# Side-chain changes in a minibinder against a Cupriavidus HTH LysR-type protein

The target, an HTH LysR-type domain-containing protein from Cupriavidus: MWSTHPPRKPDPPGSTPAPERERYTVALPVRPPEDFQHHNPPIRHVNTGHLRRFILLMQFRSAIAAERHSGIRAACILYATRRIEERLGVVLFIRESNQMLPTPAAIRLYPCAVRLLAMWDTIIEDSHARSRNQAPTDE

The starting binder: DEYKKKDKKIDKILDQLEKVFQEIKKIRDKISANEDNREEYERKIHKMLAEAFKKFLERLKKILKQ

Backbone model:
């Protein structure tokens, strides 16, 4: 508590000592997170999948709880949130005990992400409906 | 008051992004009537969306840094 300058102890599993935040980027031979979501165009730093995972963390305040709900590994949720922090130059969450507390930047980003994803999904969903050669399917 | 100014700036750039997305949708609707080059046209649409998203993130970054 005295020198709190590195409150970056991510604890997605809590008691599981797998600090993959920095170590996984060193241990991994390639950059795997950029390949895992192909249906969106790959924005090199941040894509819509990153925003969806950020939304999960906002909703559950815990990467473990978000994983339990979504099936997405907690490490992936935290990595996606970190990519957004790096891209925007802000801190979105502060670890406090066993929860992730959103910062003012995260509180502002959340409704933006929701609105942006709604617009993005509308365009992508129309494309899929046209690919299936179906009439508008909301009937 | 300063929080209200940031929120209004964010709403403004979201409104501008929505207009850009609507223009991209109009382009896509014209292109999808021509099925000969569907894959190439969908790649172009995704690229336009990604570019608009990237520019939005740059503007958002500036607002959040204030």
């Amino acid at each position: 508590m005295w020198s709190t300058h590195p409150p970056r102890k991510p604890d997605p599993p809590g008691s599981t000592p797998a600090p993959e935040r920095e170590r996984y980027t060193v241990a991994l031979p390639v950059r795997p997170p950029e390949d895992f979501q192909h249906h969106n165009p790959p924005i090199r730093h941040v894509n819509t999948g990153h925003l969806r995972r950020f939304i999960l963390l906002m909703q559950f305040r815990s990467a473990i709880a978000a994983e339990r709900h979504s099936g997405i590994r907690a490490a992936c949720i935290l990595y996606a949130t970190r990519r957004i922090e790096e891209r925007l130059g802000v801190v979105l969450f502060i670890r406090e005990s066993n929860q992730m507390l959103p910062t003012p930047a995260a509180i502002r980003l959340y409704p933006c992400a929701v609105r942006l994803l709604a617009m993005w999904d509308t365009i992508i969903e129309d494309s899929h409906a046209r690919s299936r050669n179906q009439a508008p399917t909301d009937e | 008051d300063e929080y209200k100014k940031k929120d209004k700036k964010i709403d403004k750039i979201l409104d501008q992004l929505e207009k850009v997305f609507q223009e991209i949708k109009k382009i896509r609707d014209k292109i999808s009537a021509n099925e000969d080059n569907r894959e190439e046209y969908e790649r172009k649409i995704h690229k336009m969306l990604a570019e608009a998203f990237k520019k939005f993130l740059e503007r958002l970054k500036k607002i959040l840094k204030q």

The site was mostly helical. The binder's first helix ran along the target from Arg108, past Cys112, Arg115, Leu116 and Met119, to Ile123 and Asp126. Its second helix covered the target's Trp120, Val46, Leu51 and Leu88, with a salt bridge to Arg87.

All structures and binding outcomes here were computed, not measured. Each variant was made from the best design so far, called the reference, and compared with it.

## R28I and A50I

This pair seemed to hurt predicted binding badly. The binder's Arg28 had formed a salt bridge with target Asp126 and a hydrogen bond to the backbone of Ile123. Isoleucine still packed there but could make neither bond, while binder position 50 only grazed target Trp120 before and after. The lost polar bonds were a plausible cause, though neither change was tested alone.

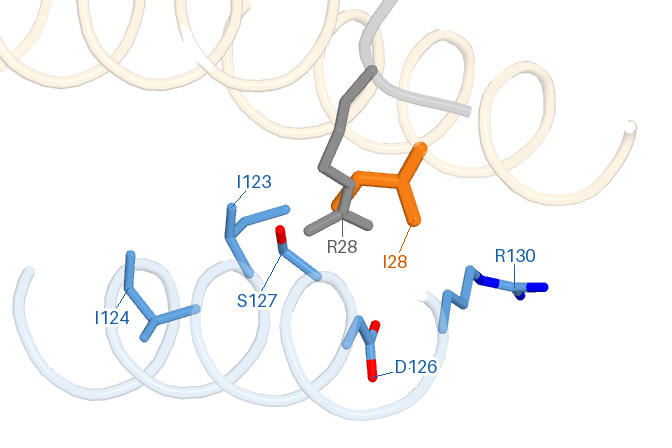
R28I beside target Ile123, Asp126 and Arg130, with the old side chain gray, the new one orange and target residues blue. These views use one predicted model apiece and draw its polar contacts as dashes; only those that persist from model to model count as bonds in the text.

## R28N and E58Q

This variant performed far worse than the reference in the prediction. The binder's short Asn28 hardly reached target Ile123 and Asp126, and its Gln58 gave up the salt bridge to target Arg87, which now had binder Lys61 close by. Neutralizing both side chains probably cost favorable electrostatics on both helices.

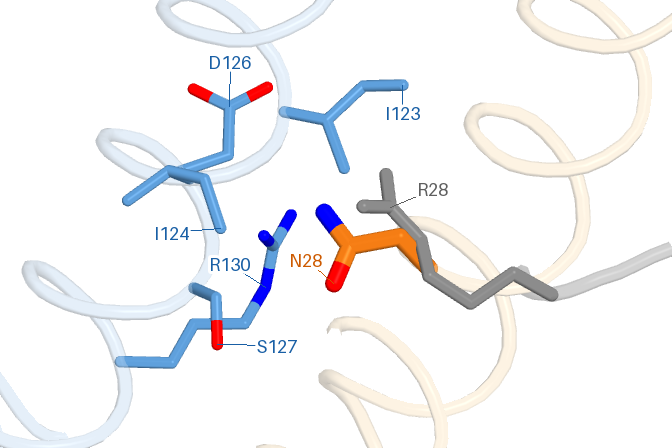
R28N near target Ile123, Asp126, Ser127 and Arg130.

## Y3K and L64E

With these changes the binder was expected to associate much less readily. Its Tyr3 had brushed target Arg108, and its Leu64 had packed against Val90 and Arg108. The variant could not be placed reliably, so its contacts were unknown. A lysine near an arginine, or a carboxylate on a nonpolar patch, could each have been unfavorable.

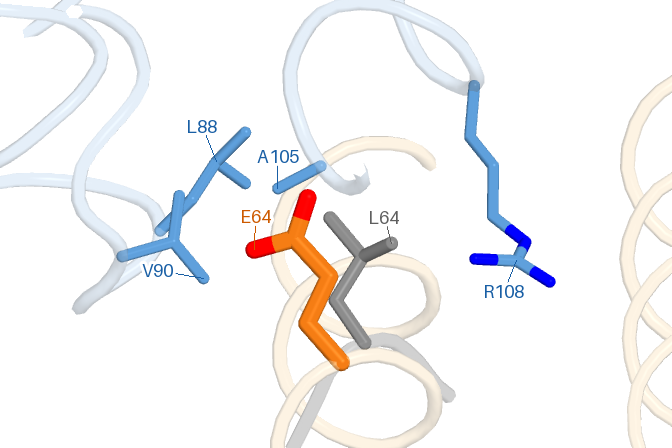
L64E laid onto the earlier design's pose, with target Leu88, Val90, Ala105 and Arg108.

## K65H

K65H seemed not to matter for predicted binding. The binder's Lys65 had lain loosely beside target Leu88 and Gly89, and histidine hydrogen-bonded to their backbone. Such bonds at an exposed edge may only replace bonds to water. The starting design remained the reference.

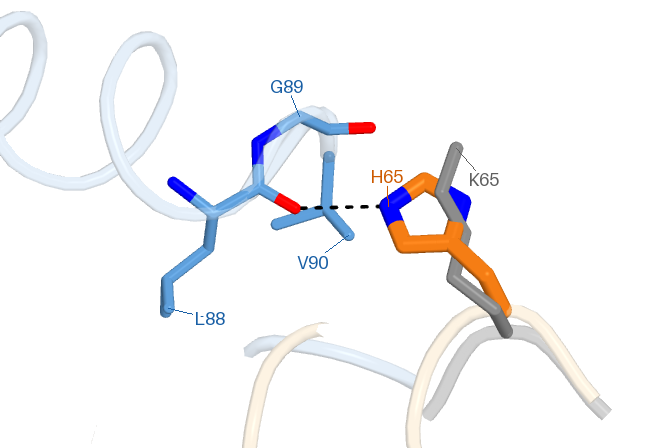
K65H beside target Leu88, Gly89 and Val90.

## L64F

The L64F variant did worse than the reference in the model. Phenylalanine kept the leucine's contacts with target Val90 and Arg108 and added Leu88 and Ala105. Elsewhere, binder Tyr3 settled on Arg108, but Lys6 left it, and binder Leu17 left target Met119. The bulkier ring may have disturbed the seating of the first helix.

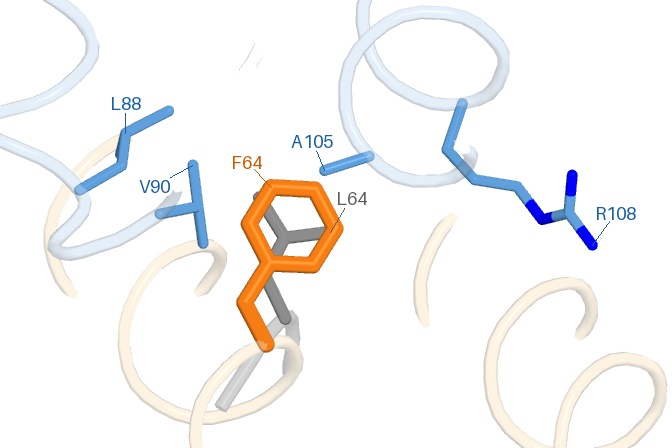
L64F among target Leu88, Val90, Ala105 and Arg108.

## L14E and R38T

This variant was predicted to associate less readily. The binder's Leu14 had packed on target Cys112 and Arg115, whereas glutamate found no stable partner. The binder shifted, and its Lys6, Asp7 and Ile10 lost target Arg108. A charge probably suited the Cys112 surface poorly, but R38T, only lightly in touch with the target, could also have contributed.

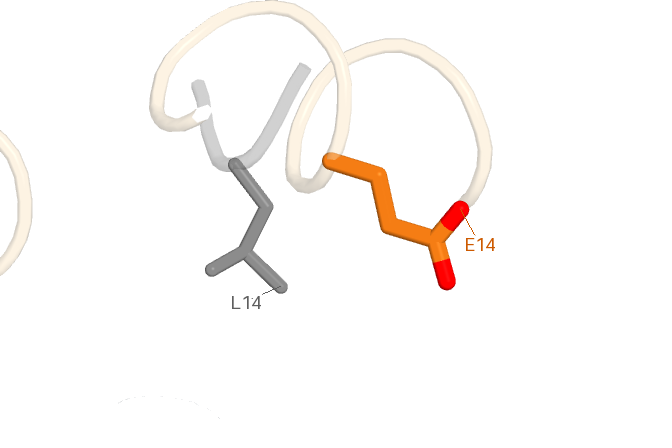
L14E with the old binder laid onto the new pose, and no target residue close enough to be drawn.

## R38I

On its own, R38I appeared to weaken modelled binding severely. The binder's Arg38 had only skimmed target Ser131, and isoleucine made no lasting contact. The contacts did not explain so large a loss, which also made it harder to blame L14E alone for the previous result.

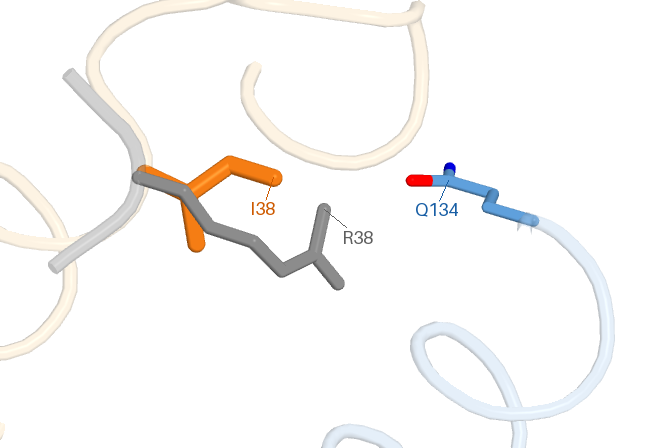
R38I near target Gln134, with the old binder laid onto the new pose.

## E58L

Against the target, the E58L variant was computed to perform far worse than the reference. The binder's Glu58 had paired with target Arg87; leucine held no contact, and binder Lys6 also came off target Arg108. This single change suggested that the salt bridge mattered, consistent with the earlier variant containing E58Q.

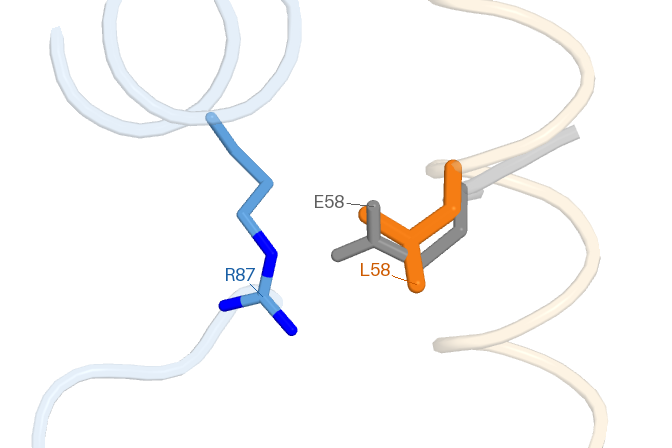
E58L opposite target Arg87.

## R28K and S32E

The model had this variant associating less readily than the reference. The binder's Lys28 packed on target Ile123 and Ser127, but lacked the arginine's backbone hydrogen bond and its bridge to Asp126. Binder position 32 traded a faint contact with target Arg130 for one with Ser127. Either the lost bonds or the added acid might have been responsible.

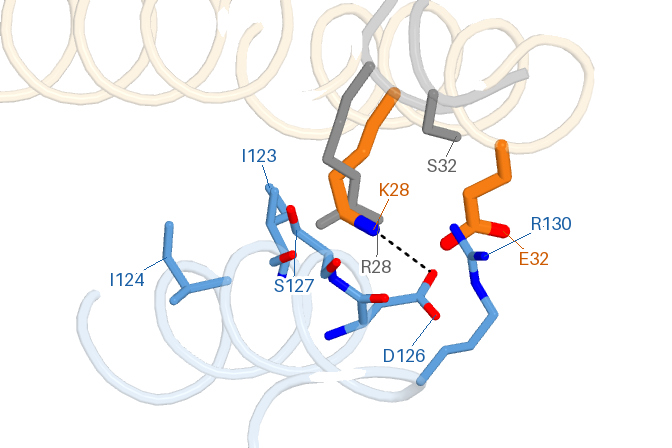
R28K and S32E near target Ile123, Asp126, Ser127 and Arg130.

## F53I and L64A

Together these seemed very damaging to predicted binding. The binder's Phe53 had rested on target Val46, Asn47, Leu51 and Leu116, and its Leu64 on Val90 and Arg108. No dependable bound arrangement emerged. Shrinking both side chains presumably removed too much packing from the second helix, though their shares could not be separated.

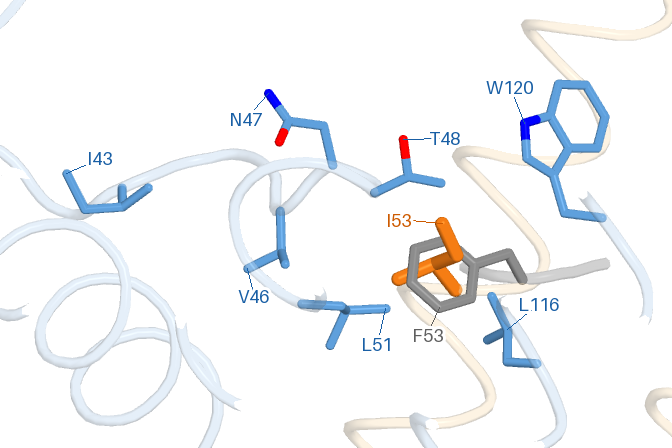
F53I with target Val46, Asn47, Leu51, Leu116 and Trp120.

## F53Y

The F53Y variant performed on par with the reference in the prediction. Tyrosine kept target Val46, Leu51 and Leu116, and exchanged Asn47 for Thr48 and Trp120. Binder Ile24 and Lys25 gained packing on target Ile123, while binder Asp15 lost its salt bridge and Arg28 its backbone hydrogen bond. The gains and losses apparently balanced.

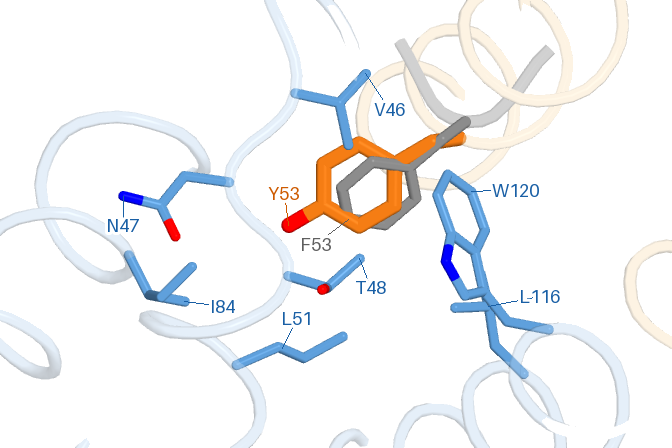
F53Y among target Val46, Thr48, Leu51, Leu116 and Trp120.

## F53R

With F53R the binder was expected to associate about as readily as the reference. Arginine gave up the phenylalanine's contacts and packed on target Trp120. The binder moved, bringing its Tyr3 against target Met58, Arg61 and Ile107. A different pose seemed to compensate, so this was weak evidence that the original pocket accepted a charge.

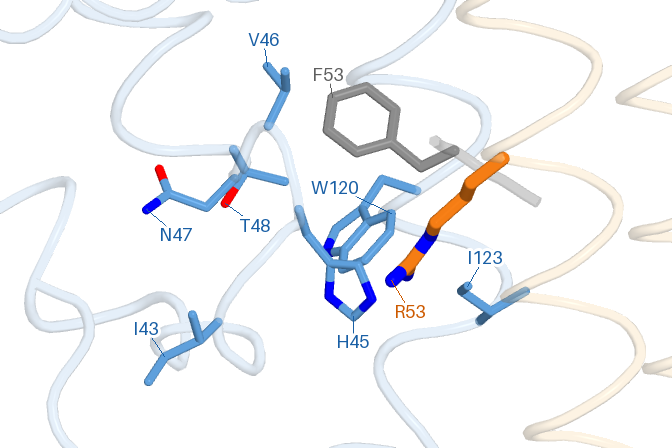
F53R near target Val46, Asn47, Thr48 and Trp120.

## D7H and F21W

These changes appeared to harm computed binding greatly. Histidine lost the salt bridge that binder Asp7 had made with target Arg108. At binder position 21, tryptophan kept the phenylalanine's packing on target Met119, Trp120 and Ile123, and added a hydrogen bond to the Met119 backbone. The missing bridge was the more visible loss, but strain from the larger ring could not be excluded.

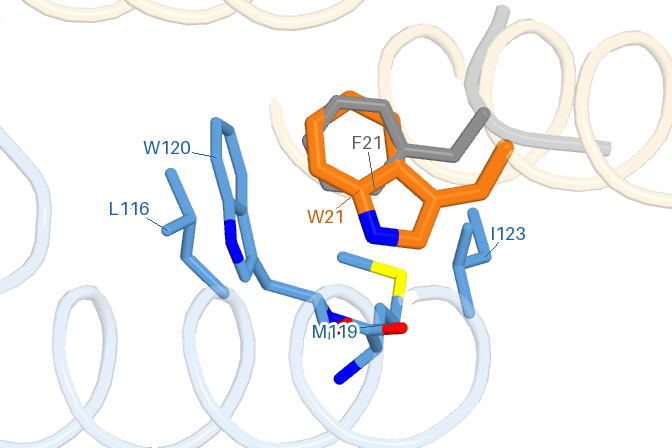
F21W against target Leu116, Met119, Trp120 and Ile123.

## L14M

The L14M variant performed better than the reference in the model. Methionine lay on target Cys112 and Arg115, as leucine had. Binder Ile24 gained target Ile123 and binder Phe53 gained Thr48, while binder Leu60 lost Leu88. The contacts gave no clear reason, although a flexible, unbranched nonpolar chain may have fitted more comfortably. This variant became the reference.

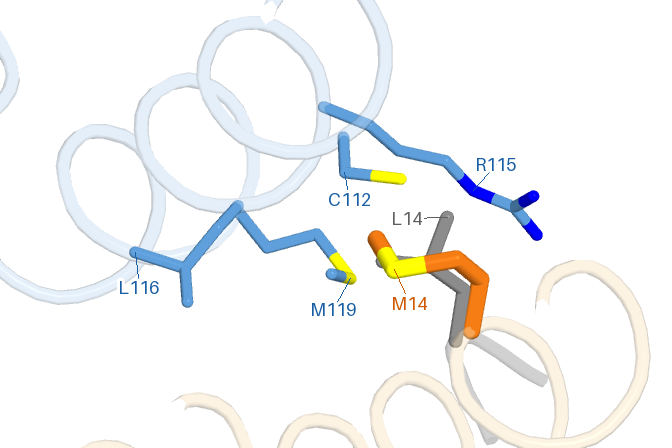
L14M against target Cys112, Arg115, Leu116 and Met119.

## R28K

With R28K alone, the binder was predicted to associate as readily as the new reference, in which its Arg28 hydrogen-bonded to target Ser127. Lysine bonded to the backbone of target Ile123 instead. A long, positive hydrogen-bond donor seemed sufficient, so the earlier loss with S32E may have reflected that acid or the different background. Arginine stayed.

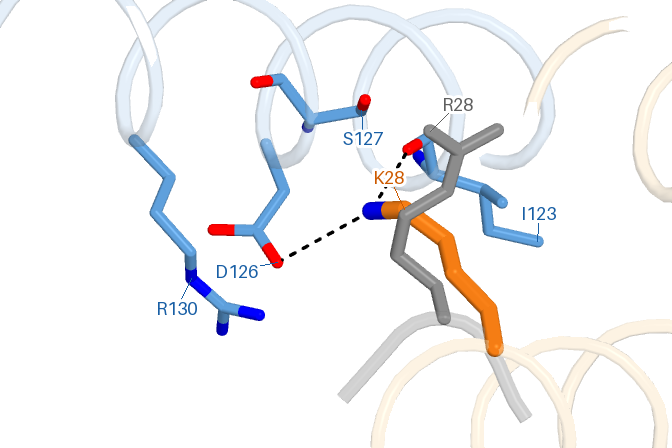
R28K beside target Ile123, Asp126, Ser127 and Arg130.

## D15M

D15M seemed to make little difference to predicted binding. The binder's Asp15, bridged to target Arg115 at the start, made only slight contact with it in this reference, and methionine found no steady partner. There was probably little to lose, and the change was not kept.

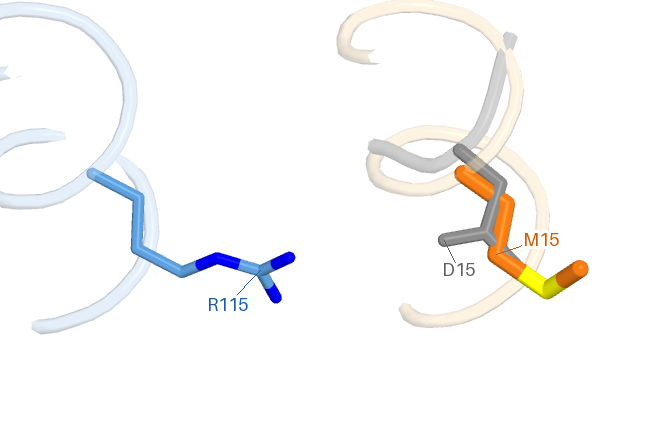
D15M near target Arg115.

## Y3D and K25Q

Against the target, this variant was computed to outperform the reference. The binder's Tyr3 had packed on target Arg108, and aspartate now formed a salt bridge with it. Binder Gln25 packed on target Ile123, which lysine had scarcely reached. Better charge pairing and closer packing could both have helped, and neither was isolated. The pair was carried into the new reference.

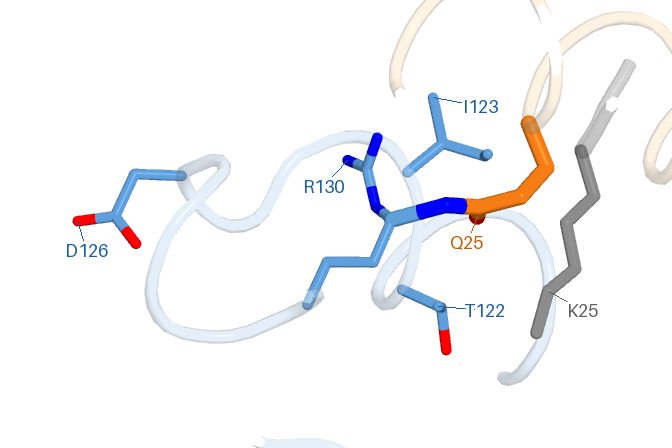
K25Q beside target Thr122, Ile123, Asp126 and Arg130.

## I24M and R38T

This variant was expected to associate less readily than the reference. The binder's Met24 spread beyond the isoleucine's partner, target Ile123, onto Leu116, Met119 and Trp120, while its Thr38 lost the arginine's slight contact with Ser127. The binder shifted, and its Asp3 and Lys6 left target Arg108. Methionine may have displaced the helix, but R38T had also been in an earlier variant that slid off Arg108.

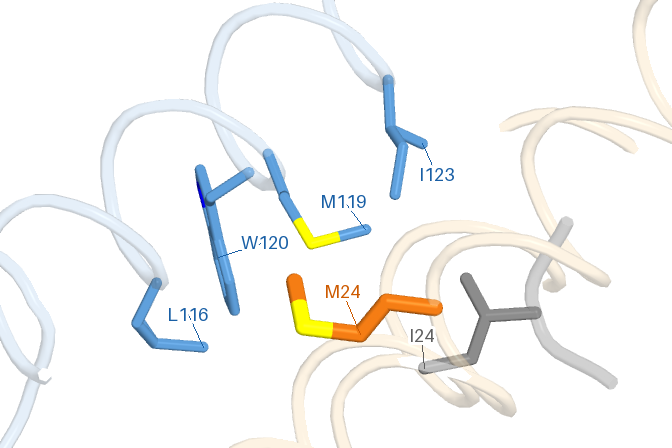
I24M with target Leu116, Met119, Trp120 and Ile123, with the old binder laid onto the new pose.

## L57W

L57W seemed to hurt modelled binding. Tryptophan kept the leucine's packing on target Val46, Arg87 and Leu88 and added Leu51. However, the binder's neighboring Phe53 lost target Val46, Asn47 and Thr48. The indole probably crowded that ring out of place, outweighing packing gained elsewhere.

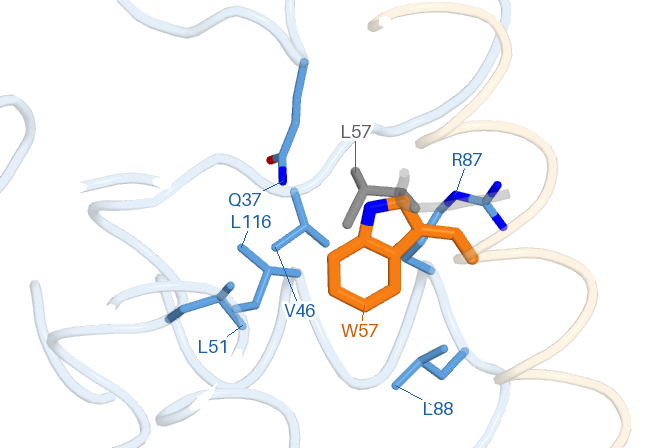
L57W among target Val46, Leu51, Arg87 and Leu88.

## The resulting design and the target's preferences

The best design carried Y3D, L14M and K25Q. It was predicted to bind better than the start, with a confidently modelled interface.

Its sequence: DEDKKKDKKIDKIMDQLEKVFQEIQKIRDKISANEDNREEYERKIHKMLAEAFKKFLERLKKILKQ

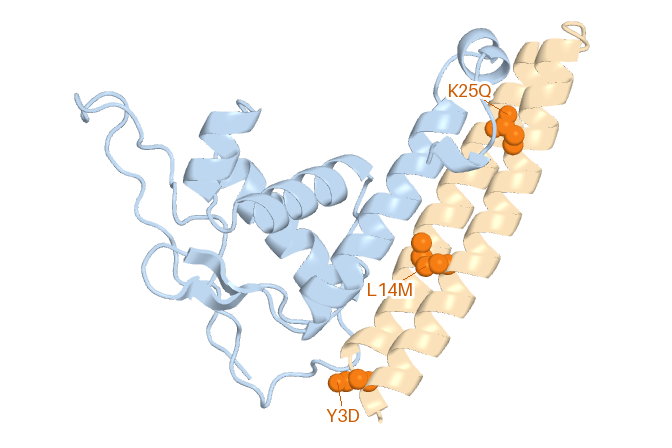
The final complex, with the target pale blue, the binder pale orange and side chains that differ from the start as orange spheres.

The predictions favored a nonpolar center with acids facing the target's arginines. On the binder's first helix, Met14 covered target Cys112 and Arg115, while Leu17, Phe21 and Ile24 followed the surface from Leu116 to Ile123, joined there by Gln25. On the second, Leu49, Phe53, Phe56, Leu57, Leu60 and Leu64 covered target Trp120, Leu116, Val46, Leu88, Cys112 and Ala105. Several of these positions were never varied, so their importance was inferred from contacts alone. Binder position 53 held its pocket with phenylalanine or tyrosine, and leucine was preferred to larger aromatics at 57 and 64.

Around that center, the models favored binder Glu58 opposite target Arg87, the best-supported salt bridge, and Asp3 and Asp7 opposite Arg108, although those were only changed in pairs with other positions. Binder Glu18 paired with target Arg115, and the acid at 15 appeared dispensable. Binder position 28 did best with arginine or lysine near the backbone of target Ile123, and every variant that replaced binder Arg38 fared worse, for reasons the contacts left unclear.

The predictions argued against removing the acids that faced target Arg87 and Arg108, shrinking binder positions 53 and 64 together, and adding bulk that gained local contacts while unseating other parts of the binder.